The starting design is a nanobody set against an antibiotic biosynthesis monooxygenase from Pseudomonadota. Its framework and CDR2 rest on a target helix, while CDR3 reaches across further helical surface to nearby strands.

Target sequence: MLVEQSLLMVKPGMEEAFETAMQDDGLPLLRGLVGVQAVRFGRGVEHPDKFILLIEWASMDDHVAFTTTPQFAEFRRLLAPYTAGGSMEHFRMQ

Starting design: QVQLVESGGGMVQPGGSLRLSCAASGFTISKYNMSWVRRAPGKGPEWVSTIMSKGDPTYYADSVKGRFTISRDNAKNTLYLQMNSLKPEDTALYYCARRSMEPWAGDDEDHWGQGTQVTVSS

This is the structural model for those sequences.
């Protein structure tokens, strides 16, 4: 099982708007992608300006392919007003 | 300044082979995810292959798996695509790209070459 762990840093004061945009538009977009089997989204407790995406991908090929689709461009546009950075890692879960 | 220059394209018969090169300057190629993307006449861009910066794992579109091999030579700062068993459907302009998988990264962190033409005709 391949899981993407993405941490997103949100611009000061935009945390609630980001959370709403993700719930309304971002999460449905991700859940509809080829190869996405599950998506979990959370807000940081110690750092409320930090959010986590956990995405279960059928394969790394599916994730890499996503980056060349119009949906990736749409997701980039969705994030641009809110995010200040992030990190991404992948884990093979036993 | 980041530059990517593709070469090695040409005309080849079906079943033939070509090796594409992408010379990179202005950055260290081994520190970035690098991709090949192609654009066939009248069509949008199609992802072909990616080599990741960490550990050099490689990924391929289903249409090219088993026929194409991505690699890089860090000493020459050059990305390669070995294309075997070429088909007419592989005819396209092939681009080398440094692209982020991270959607929060701006598009100004993406860099593309000008492309090299591959024509496969019977």
């Amino acid at each position: 099982m391949l899981v993407e762990q993405s941490l997103l840093m949100v611009k000061p004061g935009m945390e609630e708007a980001f959370e709403t945009a993700m719930q309304d538009d971002g999460l449905p977009l991700l859940r509809g992608l080829v190869g996405v089997q599950a998506v979990r989204f959370g807000r940081g407790v110690e750092h409320p300006d930090k959010f986590i995406l956990l995405i279960e991908w059928a394969s790394m090929d599916d994730h890499v392919a996503f980056t060349t689709t119009p949906q990736f461009a749409e997701f980039r546009r969705l994030l641009a007003p809110y995010t200040a950075g992030g990190s991404m890692e992948h884990f093979r879960m036993q | 300044q980041v530059q990517l220059v593709e070469s090695g394209g040409g005309m080849v018969q079906p079943g033939g082979s070509l090796r594409l090169s992408c010379a990179a300057s202005g950055f260290t190629i081994s520190k970035y995810n690098m991709s090949w993307v192609r654009r066939a006449p009248g069509k949008g861009p199609e992802w072909v292959s990616t080599i990741m910066s960490k550990g050099d794992p490689t990924y391929y579109a289903d249409s090219v798996k088993g026929r194409f091999t991505i690699s890089r030579d860090n000493a020459k700062n050059t990305l390669y695509l070995q294309m075997n068993s070429l088909k007419p459907e592989d005819t396209a302009l092939y681009y080398c790209a440094r692209r982020s998988m991270e959607p929060w990264a701006g598009d100004d962190e993406d860099h593309w070459g000008q492309g090299t033409q591959v024509t496969v005709s019977s």

All structures and binding effects described here are computed, not measured. Numbering runs sequentially along each chain, not by an antibody scheme.

Binder Trp47, Thr50 and Tyr59 gather around target Val64, and binder Tyr60 and Lys65 hold target Asp61. In CDR3, Met101, Pro103 and Trp104 supply nonpolar packing, and Asp110 forms a salt bridge with target Arg76. This design begins as the current lead.

The first step changes binder Tyr59 to Val, Pro103 to Leu and Asp107 to Pro. On the target, the tyrosine covers Met60, Asp61 and Val64, the original proline meets Phe72, Phe75 and Leu79, and the aspartate grazes Arg76. Predicted binding is far weaker. The variant cannot be placed reliably, and no single edit can be blamed.

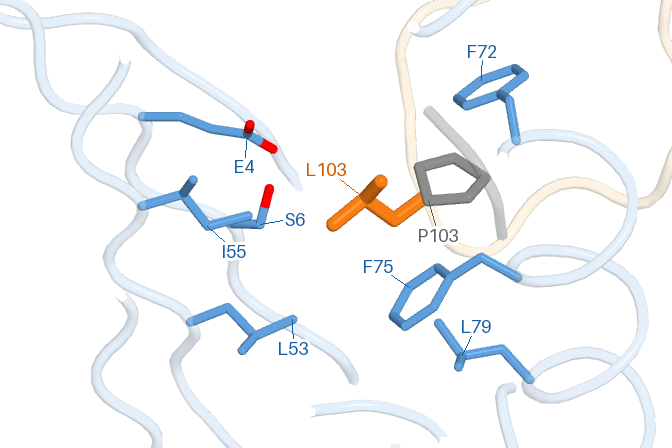
Pro103 to Leu near target Phe72, Phe75 and Leu79, with the old side chain gray, the new one orange and target residues blue. These views use one predicted model apiece and draw its polar contacts as dashes; some don't hold up in repeat predictions, and the text doesn't count them.

Next, binder Ser100 to Asn replaces a small residue that brushes target Phe72 and Arg76. The variant ranks far lower, despite a new backbone hydrogen bond to Arg76. The contacts do not explain the drop.

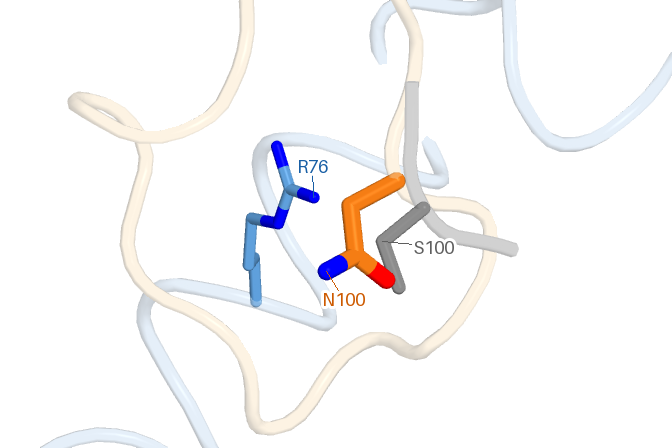
Ser100 to Asn beside target Arg76.

Binder Met101 to His alters the side chain lying against target His63, Val64 and Thr67. The predicted effect is strongly negative, and no dependable binding arrangement emerges. A rigid, polar ring probably suits this patch less than an aliphatic chain does.

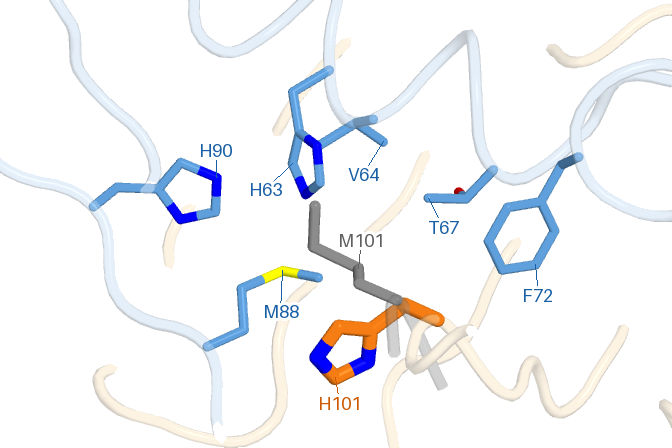
Met101 to His among target His63, Val64, Thr67 and Met88.

Binder Pro103 to Gln, made alone, changes the contact with target Phe72, Phe75 and Leu79. It is predicted to impair binding severely, and the nanobody's position becomes uncertain. Glutamine likely brings an unsatisfied amide to a hydrophobic surface while removing proline's restraint on the loop.

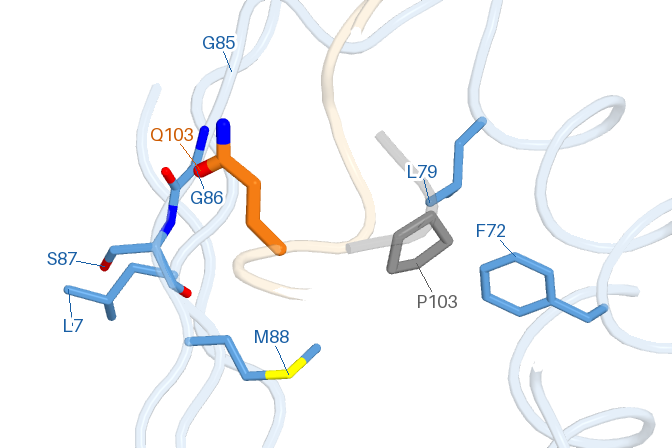
Pro103 to Gln, overlaid on the earlier design's pose, near target Phe72, Leu79 and Met88.

In CDR2, Tyr59 to Pro exchanges the ring that spans target Met60, Asp61 and Val64. This ranks far lower than the current lead. Proline keeps the latter contacts but misses Met60, and binder Tyr60 loses its backbone hydrogen bond to target Asp61, suggesting both less coverage and a distorted backbone.

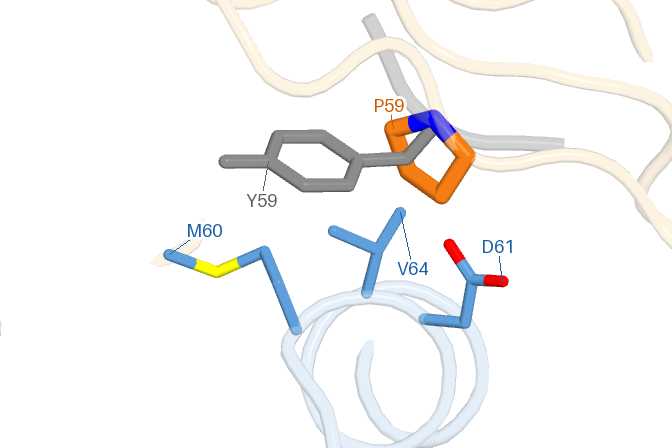
Tyr59 to Pro facing target Met60, Asp61 and Val64.

Binder Arg99 to Ala shortens a residue that leans on target Thr67 and hydrogen bonds to its backbone and side chain. The edit is predicted to be harmful. Alanine makes no lasting target contact, so either the missing bonds or the missing bulk could be responsible.

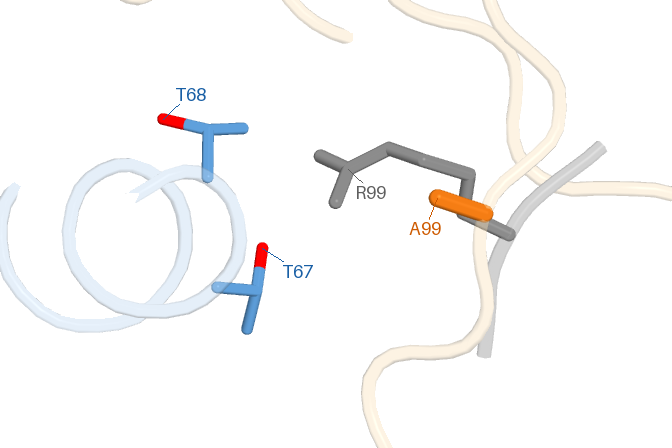
Arg99 to Ala near target Thr67 and Thr68.

Binder Thr50 to Val, Arg99 to Lys and Gly106 to Ala come together. The old residues touch target Val64, Thr67 and, faintly, Arg76, respectively. Predicted binding is much weaker. With no trustworthy model of the complex, the cause cannot be traced, though each substitution looks conservative.

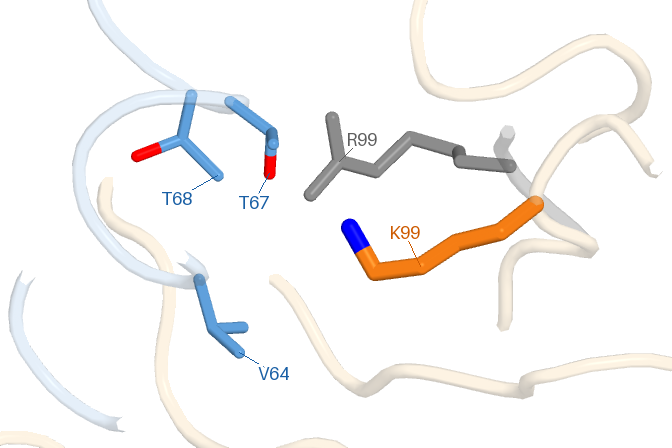
Arg99 to Lys, overlaid on the earlier design's pose, near target Val64, Thr67 and Thr68.

Another step combines binder Ala105 to Arg, Asp107 to Glu and Glu109 to Asp. Ala105 hydrogen bonds through its backbone to target Arg76, Asp107 only skims that arginine, and Glu109 has no persistent partner. The predicted effect is positive, and all three edits enter the current lead. Arg105 keeps the backbone bond, Glu107 settles against Arg76, and Asp109 stays clear, while binder Trp104 loses touch with target Ser6. Glutamate's longer reach toward the positive arginine may help, but its contribution is not isolated.

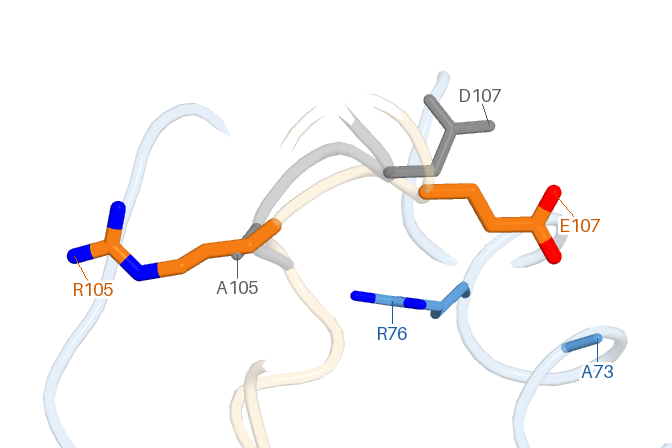
Asp107 to Glu and Ala105 to Arg near target Ala73 and Arg76.

Binder Arg105 to Asp then reverses the charge of the residue whose backbone bonds to target Arg76. The result ranks far lower. That bond survives, and binder Trp104 regains target Ser6, so lost contacts are not the explanation. Another acid may be unfavorable in a loop already rich in them.

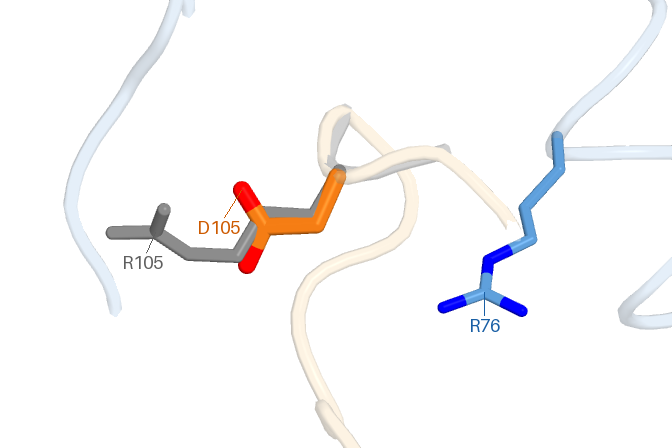
Arg105 to Asp beside target Arg76.

Binder Gly106 to Ser adds a small side chain where the loop just reaches target Arg76. It is predicted to improve binding and joins the current lead. The contact remains marginal and does not account for the gain; serine may steady the loop by limiting its flexibility.

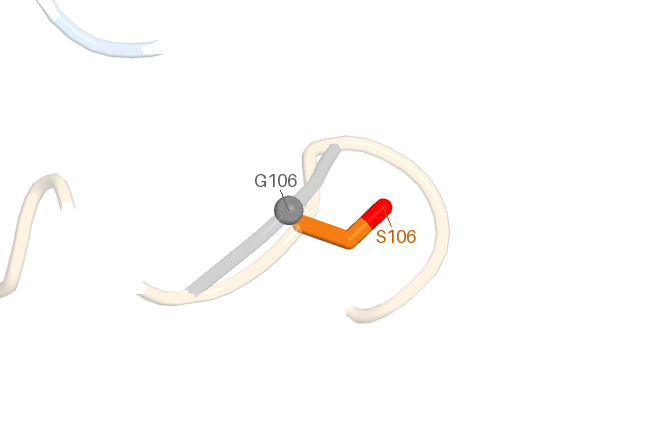
Gly106 to Ser, with no target residue close enough to be drawn.

Binder Ser100 to Gly removes a side chain in light contact with target Phe72 and Arg76. Predicted binding is weaker. Those contacts persist, and binder Met101 picks up target Met88, so the cost may lie in a looser loop. Together with the asparagine result, this suggests that serine suits the local fold.

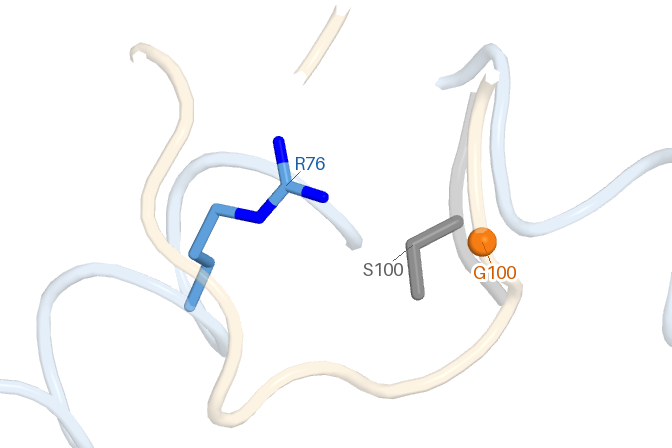
Ser100 to Gly near target Arg76.

Binder Arg105 to Pro returns to the backbone link with target Arg76. The edit is predicted to be very harmful, leaving no well-defined complex. Proline lacks a backbone NH and restricts the chain's geometry, which could disrupt this turn; like aspartate, it also removes the positive charge.

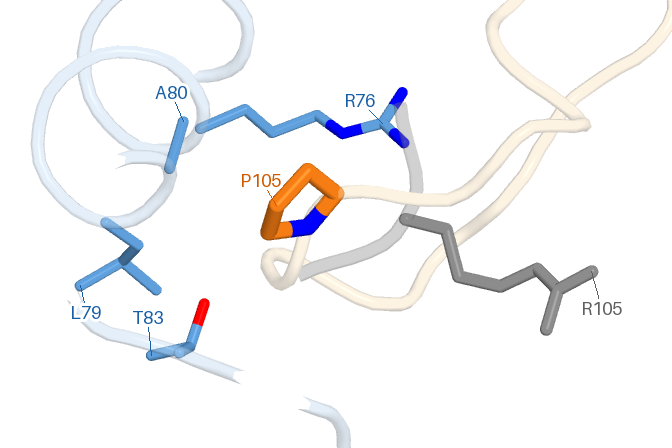
Arg105 to Pro near target Arg76, Leu79, Ala80 and Thr83.

Binder Pro103 to Thr puts a small, branched residue opposite target Phe72, Phe75 and Leu79. It ranks far lower. Threonine reaches the phenylalanines but not Leu79, and a contact gained between binder Tyr59 and target Val64 does not compensate. Every replacement tried here is consistent with a need for proline's compact, nonpolar ring and fixed backbone.

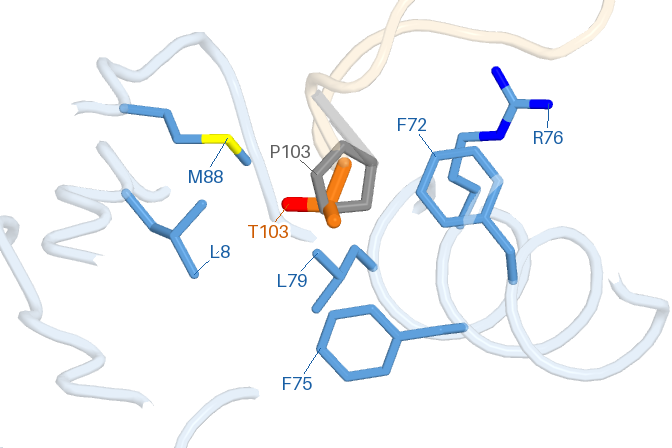
Pro103 to Thr among target Phe72, Phe75 and Leu79.

Binder Trp104 to Phe shrinks the ring lying over target Leu8 and the strand from Gly85 to Met88. The predicted effect is negative. Phenylalanine retains all but Met88, and binder Met101 loses target His63. There are gains too: binder Tyr59 meets target Val64, Ser106 makes a backbone hydrogen bond to target Arg76, and Glu107 forms a salt bridge with target Arg77. These apparently count for less than a broad indole covering the flat, glycine-rich strand.

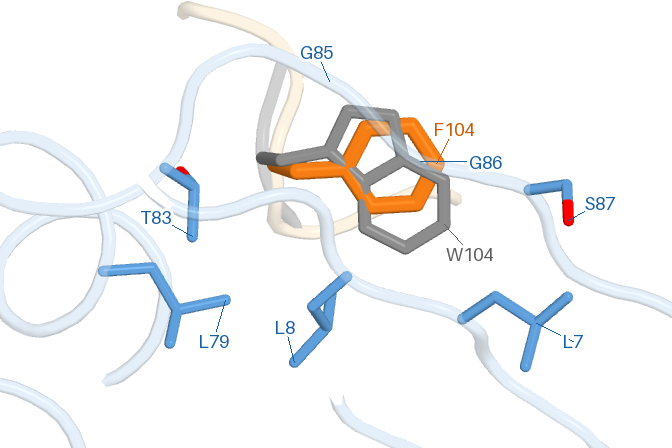
Trp104 to Phe over target Leu8, Gly85, Gly86 and Ser87.

Binder Arg99 to Leu replaces a residue that now lies against target Thr67 and Thr68 and hydrogen bonds to the Thr67 backbone. Predicted binding is stronger, making this the current lead. Leucine merely brushes Thr68, so direct contacts do not explain the benefit. Since alanine ranks lower in an earlier background, nonpolar bulk supporting the loop may matter more than arginine's hydrogen bonding.

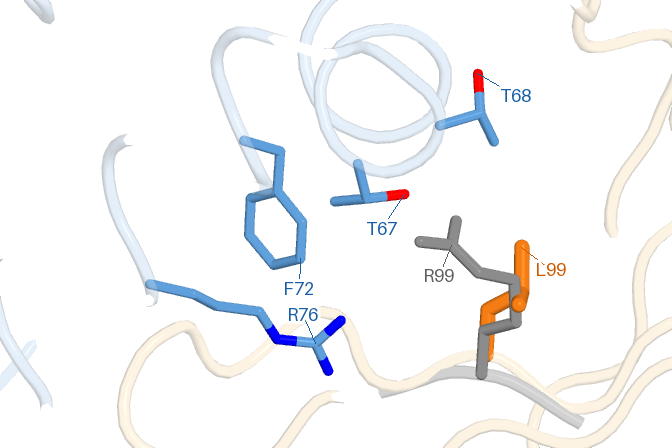
Arg99 to Leu near target Thr67, Thr68, Phe72 and Arg76.

Binder Ser100 to Asn, Met101 to Leu and Trp104 to Phe form one step. On the target, the serine skims Thr67, Phe72 and Arg76, the methionine meets His63, Val64 and Thr67, and the tryptophan covers Leu8 and Gly85 through Met88. The combination is predicted to impair binding. Asn100 stays peripheral, Leu101 misses His63, Phe104 misses Met88, and binder Glu107 leaves target Arg76. The edits at 100 and 104 are plausible causes, as each ranks lower alone.

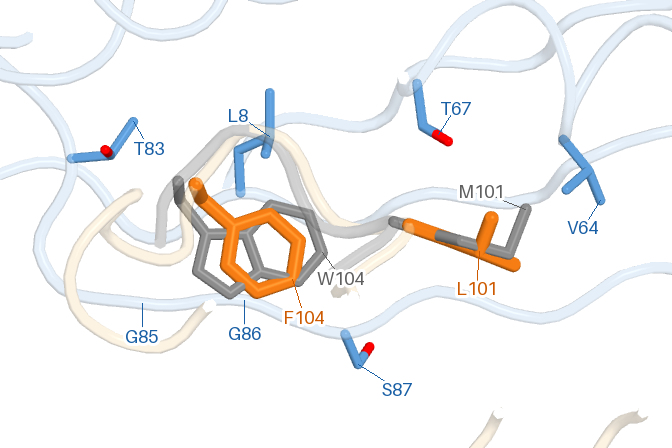
Trp104 to Phe and Met101 to Leu near target Leu8, Val64, Thr67 and Gly85 through Ser87.

Binder Met101 to Leu is then made by itself, at the site facing target His63, Val64 and Thr67. It is predicted to be harmless, ranking about level with the current lead, which keeps methionine. Leucine preserves these contacts and adds target Met88. Set beside the histidine result, this points to a preference for an aliphatic side chain.

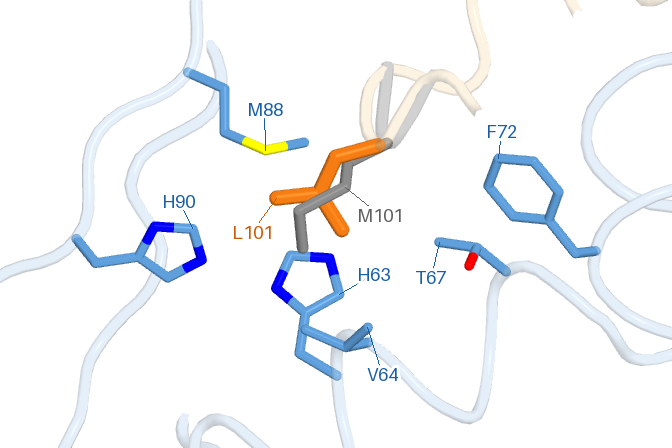
Met101 to Leu among target His63, Val64, Thr67 and Met88.

Binder Leu99 to Gln, Ser100 to Glu and Trp104 to Leu are made together. Leu99 grazes target Thr68, Ser100 lightly meets target Thr67, Phe72 and Arg76, and Trp104 spans target Leu8 and Gly85 through Met88. The predicted effect is strongly negative, and the nanobody has no reliable placement. Losing the indole may contribute, but the added polarity cannot be separated from it.

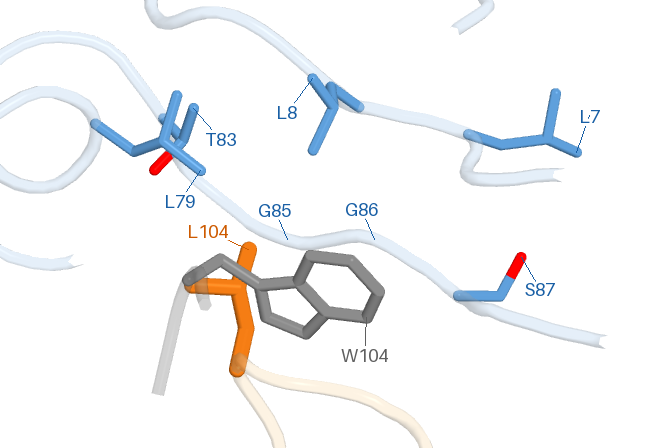
Trp104 to Leu near target Leu8, Gly85, Gly86 and Ser87.

The best design overall carries Arg99 to Leu, Ala105 to Arg, Gly106 to Ser, Asp107 to Glu and Glu109 to Asp, all in CDR3. It ranks far higher than the start, and its interface is predicted with confidence.

Final design: QVQLVESGGGMVQPGGSLRLSCAASGFTISKYNMSWVRRAPGKGPEWVSTIMSKGDPTYYADSVKGRFTISRDNAKNTLYLQMNSLKPEDTALYYCARLSMEPWRSEDDDHWGQGTQVTVSS

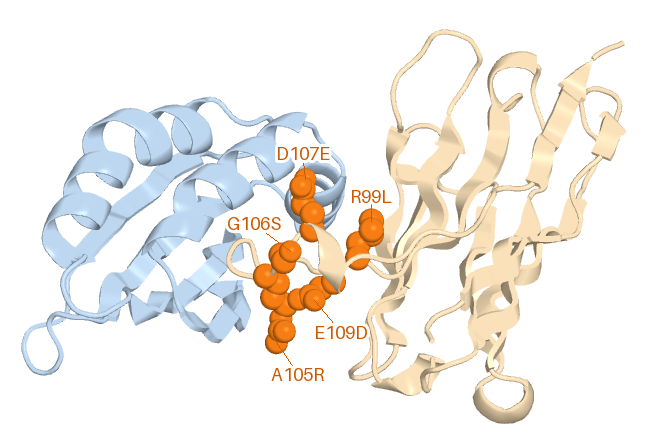
The whole final complex, with the target pale blue, the binder pale orange and side chains that differ from the start as orange spheres.

The predictions favor a binder that keeps its hydrophobic core contacts: methionine or leucine at 101 against target His63, Val64 and Thr67; proline at 103 against target Phe72, Phe75 and Leu79; and tryptophan at 104 over target Leu8 and Gly85 through Met88. Binder Trp47, Thr50, Met52 and Tyr59 cover the target helix from Met60 to Thr68. Target Asp61 takes a backbone hydrogen bond from binder Tyr60 and a salt bridge from Lys65, while target Arg76 is held by the binder's Arg105 backbone, Glu107 and Asp110.

The predicted gains lie around this core, favoring leucine at binder position 99, serine at 106, and Arg105, Glu107 and Asp109 as a set, with serine kept at 100. The predictions argue against polar replacements at 101 or 103, a smaller side chain at 104, alanine at 99, aspartate at 105, and proline at 59 or 105, where the nearby backbone hydrogen bonds to the target.